# Substitutions in an antibody Fv against yeast Mdy2

The target is the ubiquitin-like protein Mdy2 of Saccharomyces cerevisiae.

Target sequence: MAHHHHHHVDDDDKMDNAAVHLTLKKIQAPKFSIEHDFSPSDTILQIKQHLISEEKASHISEIKLLLKGKVLHDNLFLSDLKVTPANSTITVMIKPNP

Starting Fv, with each chain numbered sequentially: VH: QVQLVQSGAEVKKPGSSVKVSCKASGGSISKFFVSWVRQAPGQGLEWMGWILPKDTITNYAQKFQGRVIITADESSNTAYMELNSLKSEDTAVYYCAKGRSTIGGDDEDIDYDSLGIWGQGTMVTVSS VL: DIVLTQTPLSLPVSLGDQASISCRSSQSYVDDDGDYLFHWYLQKPGQSPKLLIYKVSNRFSGVPDRFSGSGSGTDFTLKISRVEAEDLGVYFCSQERPYEGDTFGAGTKLELK

Modelled complex:
């Protein structure tokens, strides 16, 4: 009667479905393009935090992320993105320093 | 339906600046990119830059980097383009145009035309 | 560094003729959905440009069905099946790269013979 529910272990599991590989590209000057692997359980906020850790921005509030022309909200999980290998680029826009 | 109405024609001397306004009606400029495009007499169209007014984010064509400042005032629903250090070759009609919608929630993504709505244009003449 | 090359630069016609305008891009570009963001505009004398065709082949609202667009890669074409007087003016192609800006062709003047 009872179901036994198994979840994938995502540490060294080489199934590739455990990572979300993204290109983070800023097209405004100064330009950059960086790549990173995220967890499907990460949120958009973690992408912004990564950009700060890479010294690409100073504050979360400076950063706007877009996919397919839509603004990505901070609390959106990466597993909910419609990202494919052909469509894995997030556009980064950064507010000019006031 | 969004409409864009621009400020009137201007005559300027070389070395001065011009600031052209673009007032939106029928929709909020905070929901779309505003692009600026110019056309010298008898010439083609030249993209200058855009602004995302809600976030005050801009991108400028390399040719105009350092001379153009694009701003917006959400309270007046108006975008502005300022071009500094004017030269005679800056004589042109300047257009604002509605760019892509920036909707994150109440989505307007079915309106996928980059420059579907244009202002009437503002003639700027630079002469000594 | 995108360059759009329109041909011809001048296209004299009689009313009722079929017209064809070509635009060649120096670089192919597709967006995240695989669409070519390649557009056509008409600027009638004394007027602002108006969008005719977006994403290669889609007619903008109010555009008559005598206008059609086609193409892929770097080569794109606008056709007018039966030119009417209201179609006269300058036609511009454009290539959009989202958030990076727009590039325009030099224009094709459709004019009476």
């Amino acid at each position: 009667m009872a179901h036994h529910h198994h979840h994938h272990v995502d540490d060294d599991d080489k199934m590739d479905n455990a990572a979300v590989h993204l290109t983070l590209k800023k097209i405004q000057a100064p330009k950059f393009s960086i790549e990173h692997d995220f967890s499907p359980s990460d949120t958009i906020l973690q992408i912004k935090q990564h950009l700060i850790s890479e010294e690409k921005a100073s504050h979360i509030s400076e950063i706007k992320l877009l996919l397919k022309g839509k603004v990505l909200h901070d609390n959106l999980f990466l597993s909910d993105l419609k990202v494919t290998p052909a469509n894995s680029t997030i556009t980064v826009m950064i507010k000019p320093n006031p | 339906q969004v409409q864009l109405v621009q400020s009137g024609a201007e005559v300027k001397k070389p070395g001065s600046s011009v600031k052209v306004s673009c007032k939106a009606s029928g929709g909020s400029i905070s929901k779309f990119f505003v692009s600026w495009v110019r056309q010298a007499p008898g010439q083609g169209l030249e993209w200058m830059g855009w602004i995302l007014p809600k976030d005050t984010i801009t991108n400028y064509a390399q040719k105009f980097q350092g001379r153009v400042i694009i701003t917006a005032d959400e309270s007046s629903n108006t975008a502005y383009m300022e071009l500094n250090s004017l030269k005679s070759e800056d004589t042109a009609v300047y257009y604002c145009a509605k760019g892509r919608s920036t909707i994150g929630g109440d989505d307007e993504d079915i309106d996928y035309d980059s420059l579907g709505i244009w202002g009437q244009g503002t003639m700027v003449t630079v002469s000594s | 560094d995108i360059v759009l090359t329109q041909t011809p630069l001048s296209l004299p016609v009689s009313l009722g003729d079929q017209a064809s305008i070509s635009c060649r891009s120096s670089q192919s570009y597709v967006d995240d959905d695989g669409d070519y963001l390649f557009h056509w505009y008409l600027q009638k004398p004394g007027q602002s440009p108006k969008l005719l065709i977006y994403k290669v082949s889609n007619r903008f609202s109010g555009v008559p069905d005598r206008f059609s667009g086609s193409g892929s890669g770097t080569d794109f074409t606008l056709k007018i099946s039966r030119v009417e007087a209201e179609d006269l003016g300058v036609y511009f192609c454009s290539q959009e790269r989202p958030y990076e800006g727009d590039t325009f062709g030099a224009g094709t003047k459709l004019e009476l013979k």

All structures and binding changes here are computed predictions, not laboratory measurements.

## Design 1: L:aspartate 32 to tyrosine

Changing L:aspartate 32 to tyrosine in CDR-L1 raises predicted affinity. (H: and L: mark the antibody's heavy and light chains; unprefixed residues belong to the target.) L:Asp32 lies against Asn87, whereas the tyrosine rests on Lys68, whose long hydrocarbon stem can suit an aromatic ring. Elsewhere, H:Asp55 gains a salt bridge to Lys95, H:Trp50 reaches Ile27 and H:Glu108 hydrogen-bonds to His73, so the benefit may be partly indirect. This design becomes the template, the best so far, on which further substitutions are made and judged.

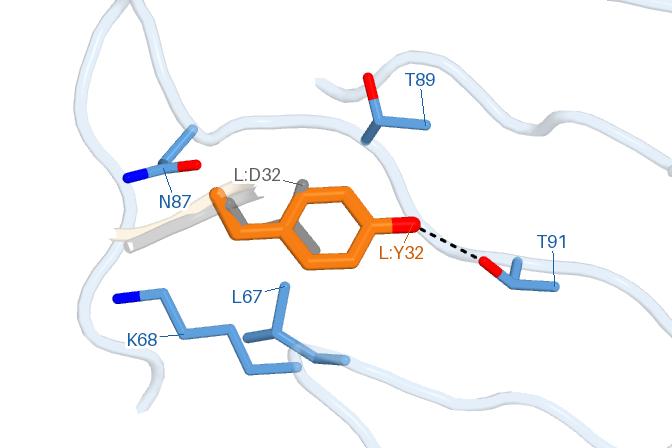
L:Asp32 to tyrosine near Leu67, Lys68 and Asn87, with the old side chain gray, the new one orange and target residues blue. The close-ups each come from a single predicted structure, whose polar contacts are dashed; a bond that most other predictions lack is treated as absent in the text.

## Design 2: H:aspartate 55 to lysine

Predicted affinity falls sharply when H:aspartate 55, in CDR-H2, changes to lysine. The aspartate forms salt bridges with Lys64 and Lys95, while the variant cannot be placed reliably on the target. A positive charge between these lysines probably turns attraction into repulsion. The template keeps H:Asp55.

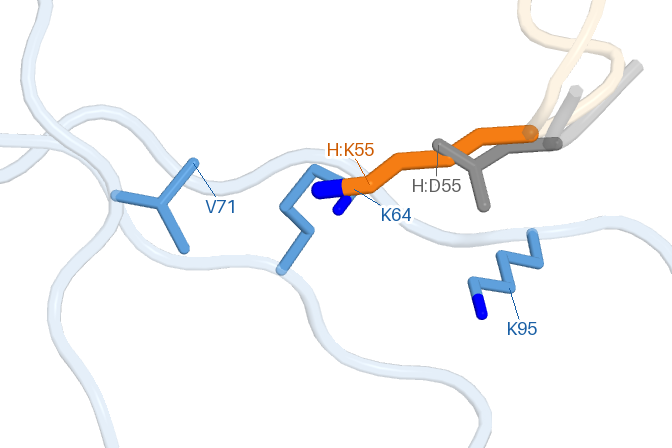
H:Asp55 to lysine, laid onto the template's pose, with Lys64, Val71 and Lys95.

## Design 3: H:tryptophan 50 to phenylalanine

With H:tryptophan 50 changed to phenylalanine in CDR-H2, predicted affinity rises. The tryptophan leans on Ile27; the smaller ring only grazes Met93, and the antibody shifts position. L:Tyr32 gains contact with Leu67 and a backbone-to-backbone hydrogen bond with Lys68, and H:Gln62 hydrogen-bonds to Lys31. In exchange, H:Asp109 loses its salt bridge to Lys70, and H:Ile110 leaves Lys64 and Val71. Removing bulk may let the Fv settle more favorably. This is the new template.

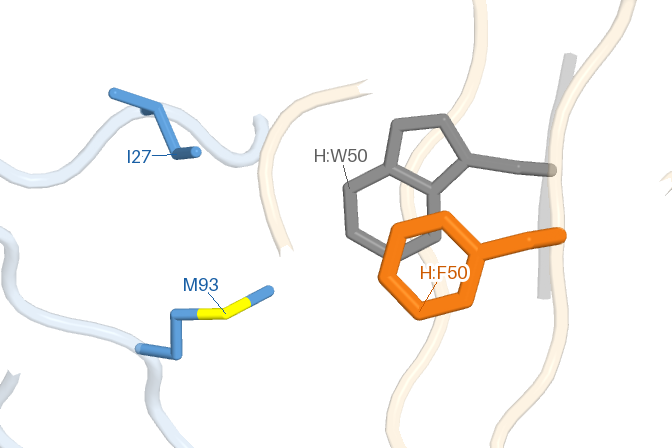
H:Trp50 to phenylalanine beside Ile27 and Met93.

## Design 4: H:asparagine 59 to phenylalanine, L:glutamate 100 to valine

Changing H:asparagine 59 to phenylalanine in CDR-H2 and L:glutamate 100 to valine in CDR-L3 brings a large fall in predicted affinity. H:Asn59 only brushes Ile27, Gln28 and Met93, while the phenylalanine presses against Ile27 and Gln28. L:Val100 touches Ile27 just as the glutamate does, but H:Ile57 loses contact with Lys95. Extra hydrophobic surface near this target loop may come at the expense of the neighboring fit. Neither substitution can be blamed individually, and both are dropped.

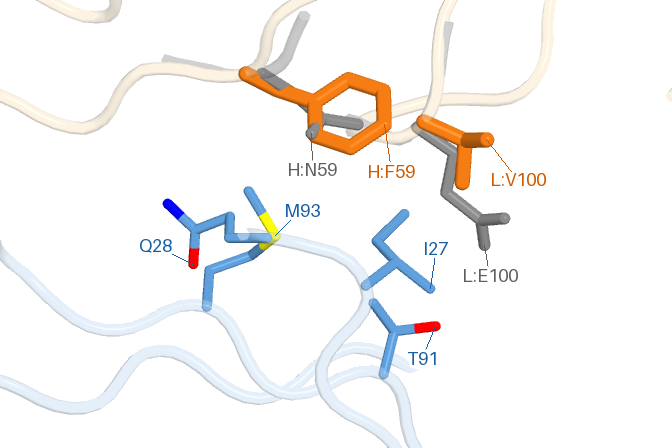
H:Asn59 to phenylalanine and L:Glu100 to valine, with Ile27, Gln28, Thr91 and Met93.

## Design 5: H:phenylalanine 50 to tyrosine

H:phenylalanine 50 to tyrosine makes predicted affinity fall steeply. The phenylalanine sits at the edge of Met93, and with tyrosine no dependable binding arrangement emerges. The only addition is a hydroxyl, which may lack room or a hydrogen-bonding partner beside this nonpolar residue. H:Phe50 stays.

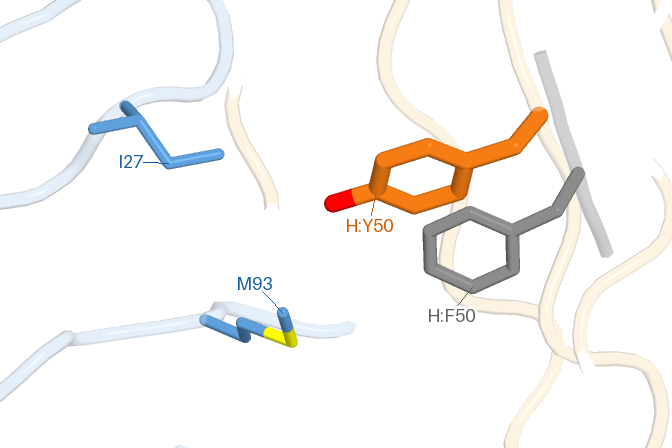
H:Phe50 to tyrosine near Ile27 and Met93.

## Design 6: H:aspartate 107 to methionine

Predicted affinity holds about level when H:aspartate 107, in CDR-H3, becomes methionine. The aspartate touches and hydrogen-bonds to His73, whereas methionine just reaches Val71. The H:Asp55 salt bridge to Lys95 and the H:Thr56 contact with Pro96 also disappear, suggesting that these interactions are dispensable here. With no clear gain, the template stands.

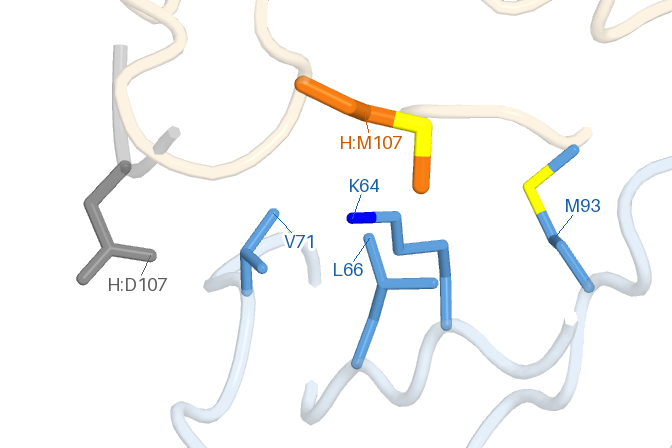
H:Asp107 to methionine, with the old binder laid onto the new pose, near Lys64, Leu66, Val71 and Met93.

## Design 7: H:aspartate 55 to arginine, H:isoleucine 57 to phenylalanine

Pairing H:aspartate 55 to arginine with H:isoleucine 57 to phenylalanine, both in CDR-H2, sends predicted affinity far down. In the template, H:Asp55 pairs with Lys64 and Lys95, and H:Ile57 nestles against Met93 and Lys95. The variant's placement is too uncertain to read contacts from. Charge reversal could account for the fall, as with lysine, so the phenylalanine's own effect is unknown. Neither is retained.

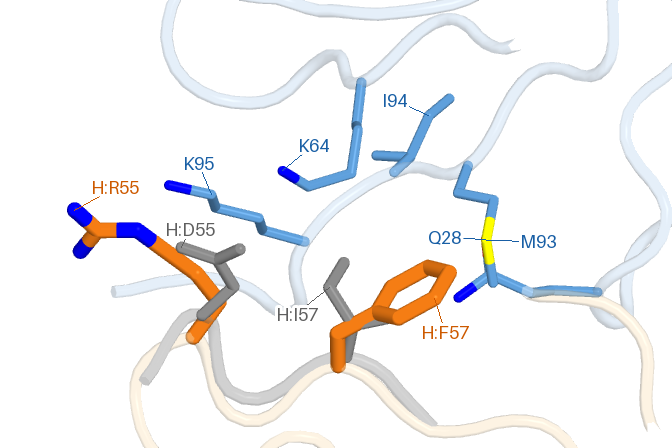
H:Asp55 to arginine and H:Ile57 to phenylalanine, laid onto the template's pose, with Lys64, Met93 and Lys95.

## Design 8: H:aspartate 55 to leucine

Substituting H:aspartate 55 to leucine causes a large fall in predicted affinity. Leucine forms no salt bridges and hardly reaches Lys64. The antibody moves, bringing H:Asn59 against Gln28 but separating H:Thr56 from Pro96, H:Ile57 from Lys95 and H:Gln62 from Lys31. Since a neutral side chain fares badly as well as positive ones, the negative charge itself appears to matter. The aspartate remains.

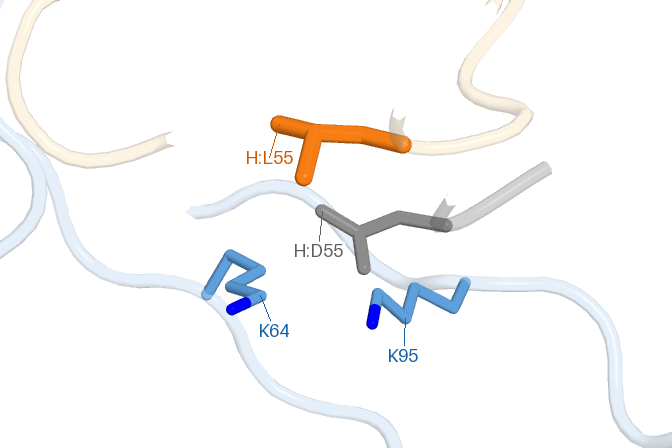
H:Asp55 to leucine beside Lys64 and Lys95.

## Design 9: L:tyrosine 32 to serine

Predicted affinity falls markedly with L:tyrosine 32 to serine. The tyrosine by now lies against Leu67, Lys70 and Lys82. Serine preserves the backbone hydrogen bond to Lys68 and contact with Lys70, but loses Leu67 and Lys82. Across the interface, H:Asp55 parts from Lys95 and H:Thr56 from Pro96. Tyrosine outperforms both serine and the original aspartate, probably because its ring covers surface that short side chains cannot. It stays in the template.

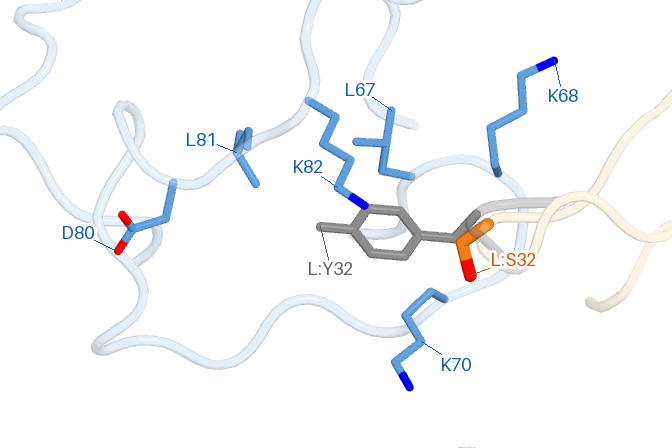
L:Tyr32 to serine among Leu67, Lys68, Lys70 and Lys82.

## Design 10: H:threonine 58 to asparagine

H:threonine 58 to asparagine, in CDR-H2, leaves predicted affinity essentially unchanged. Both residues hydrogen-bond to Gln28 through their backbone, which plausibly explains why the side chain matters little. H:Thr56 loses its contact with Pro96 at no evident cost. The substitution is not carried forward.

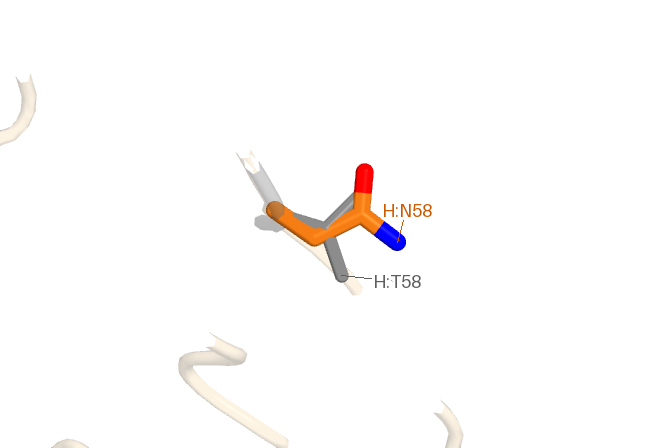
H:Thr58 to asparagine, with no target residue close enough to be drawn.

## Design 11: H:threonine 56 to glycine, H:glutamate 108 to aspartate

Together, H:threonine 56 to glycine in CDR-H2 and H:glutamate 108 to aspartate in CDR-H3 make predicted affinity rise. H:Thr56 rests on Pro96, which glycine only skims. H:Glu108 has no consistent partner in the template, while the shorter aspartate lies against His73. Glycine may ease the turn beside H:Asp55, or the aspartate may seat CDR-H3 better, but their effects cannot be separated. Both enter the template.

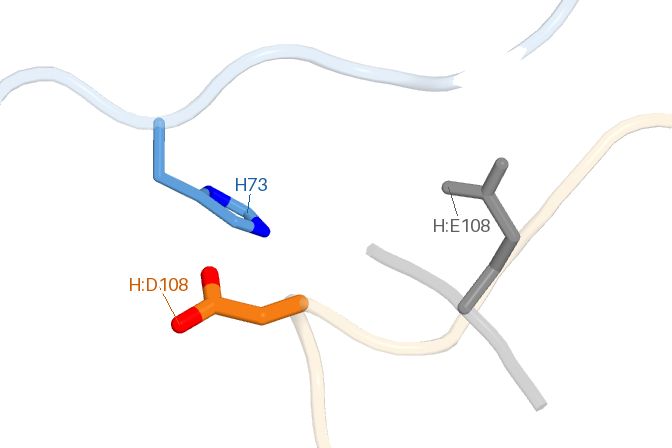
H:Glu108 to aspartate beside His73, with the old binder laid onto the new pose.

## Design 12: H:phenylalanine 50 to glutamine, H:glycine 56 to asparagine

Predicted affinity falls on combining H:phenylalanine 50 to glutamine with H:glycine 56 to asparagine. In this template H:Phe50 sits against Met93, whereas glutamine makes no lasting contact with the target. H:Asn56 skims Pro96 much as glycine does, and L:Glu100 gains a hydrogen bond to Thr91. Losing the nonpolar ring is a plausible cause, although the asparagine may contribute. Both are set aside.

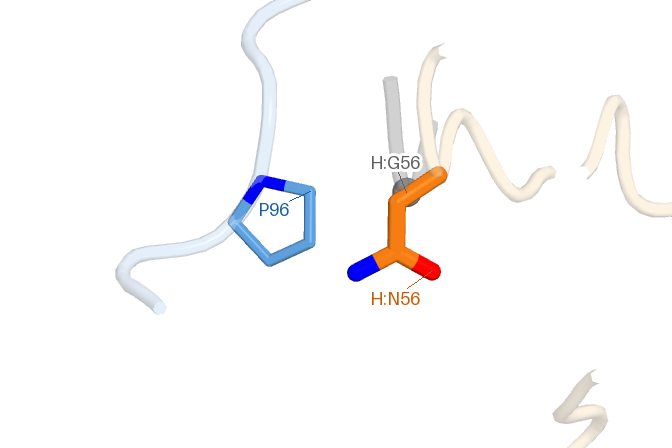
H:Gly56 to asparagine beside Pro96.

## Design 13: H:phenylalanine 33 to isoleucine, H:leucine 52 to isoleucine, H:threonine 102 to glycine

With H:phenylalanine 33 to isoleucine in CDR-H1, H:leucine 52 to isoleucine in CDR-H2 and H:threonine 102 to glycine in CDR-H3, predicted affinity rises. Heavy-chain positions 33 and 102 make no persistent target contact before or after, and position 52 touches Lys64 only lightly with either side chain. The contacts do not explain the gain, which might reflect altered packing or flexibility within the antibody's loops. All three join the template, with none singled out for credit.

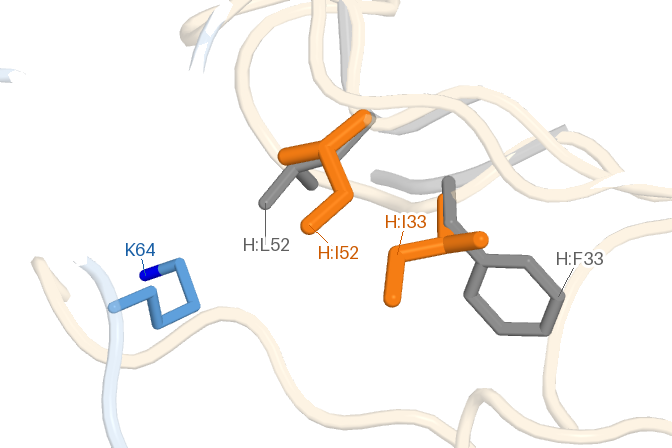
H:Leu52 to isoleucine and H:Phe33 to isoleucine, with Lys64.

## Design 14: H:phenylalanine 50 to tryptophan

Changing H:phenylalanine 50 to tryptophan, the starting residue, produces a steep fall in predicted affinity. The larger ring meets Met93 more fully than phenylalanine's glancing touch, H:Asp55 moves against Lys64, and L:Tyr99 gains contact with Gly69. However, H:Asn59 leaves Gln28, and L:Val30 loses its backbone hydrogen bond to Lys68. As design 3 suggests, bulk here may improve local contact while disturbing the wider fit. H:Phe50 is kept.

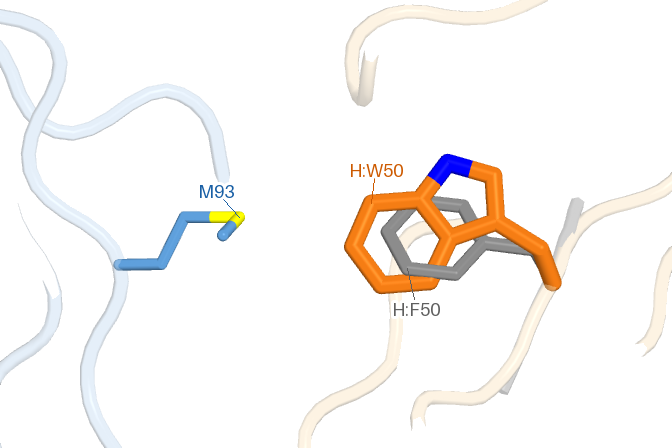
H:Phe50 to tryptophan beside Met93.

## Design 15: H:valine 34 to isoleucine, H:aspartate 109 to lysine

When H:valine 34 changes to isoleucine in CDR-H1 and H:aspartate 109 to lysine in CDR-H3, predicted affinity falls. Neither residue at heavy-chain position 34 engages the target. H:Asp109 brushes His73, while the lysine finds no regular partner, and H:Phe50 draws closer to Met93. These small contact changes explain little. Added positive charge may be unwelcome near a lysine-rich surface, though the isoleucine could also be responsible. The template is unchanged.

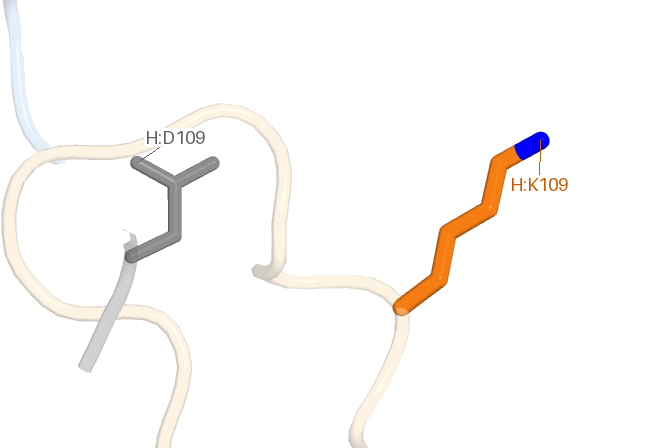
H:Asp109 to lysine, with the old binder laid onto the new pose and no target residue close enough to be drawn.

## The resulting antibody

Design 13 is the best overall, with predicted affinity far above the starting Fv and a confidently modelled interface. It carries L:Tyr32, H:Ile33, H:Phe50, H:Ile52, H:Gly56, H:Gly102 and H:Asp108.

Final sequence: VH: QVQLVQSGAEVKKPGSSVKVSCKASGGSISKFIVSWVRQAPGQGLEWMGFIIPKDGITNYAQKFQGRVIITADESSNTAYMELNSLKSEDTAVYYCAKGRSGIGGDDDDIDYDSLGIWGQGTMVTVSS VL: DIVLTQTPLSLPVSLGDQASISCRSSQSYVDYDGDYLFHWYLQKPGQSPKLLIYKVSNRFSGVPDRFSGSGSGTDFTLKISRVEAEDLGVYFCSQERPYEGDTFGAGTKLELK

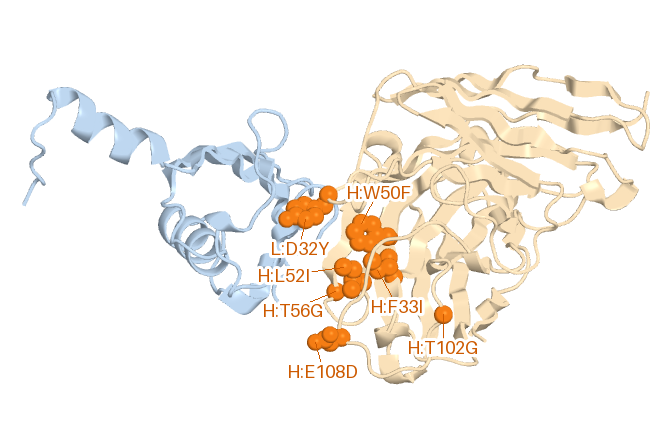
The whole final complex, with the target pale blue, the antibody pale orange and side chains that differ from the start as orange spheres.

## What Mdy2 wants from a binder

The predictions favor an acidic side chain at H:55, where aspartate pairs with Lys64, and a large aromatic one at L:32. There, tyrosine spreads across Leu67, Lys68, Lys70 and Lys82 and hydrogen-bonds to the Lys82 backbone. The backbones of L:Val30 and L:Tyr32 also hold Lys68.

Around Met93, the models favor closely fitted nonpolar groups. H:Ile57 lies against Lys64, Met93 and Lys95, and L:Tyr99 covers Leu66 and Met93. Phenylalanine is the best residue tried at H:50, even though its contact is light. On the adjacent target loop, H:Thr58 and H:Asn59 engage Gln28, L:Glu100 meets Ile27, and framework residue H:Gln65 touches Ala29. The substitutions tried at H:58 and H:107 are tolerated without benefit.

The predictions argue against positive or neutral replacements at H:55, short side chains at L:32, extra bulk or a hydroxyl at H:50, and the hydrophobic pair tried at H:59 and L:100. They favor preserving the fit of the whole interface over enlarging any single contact.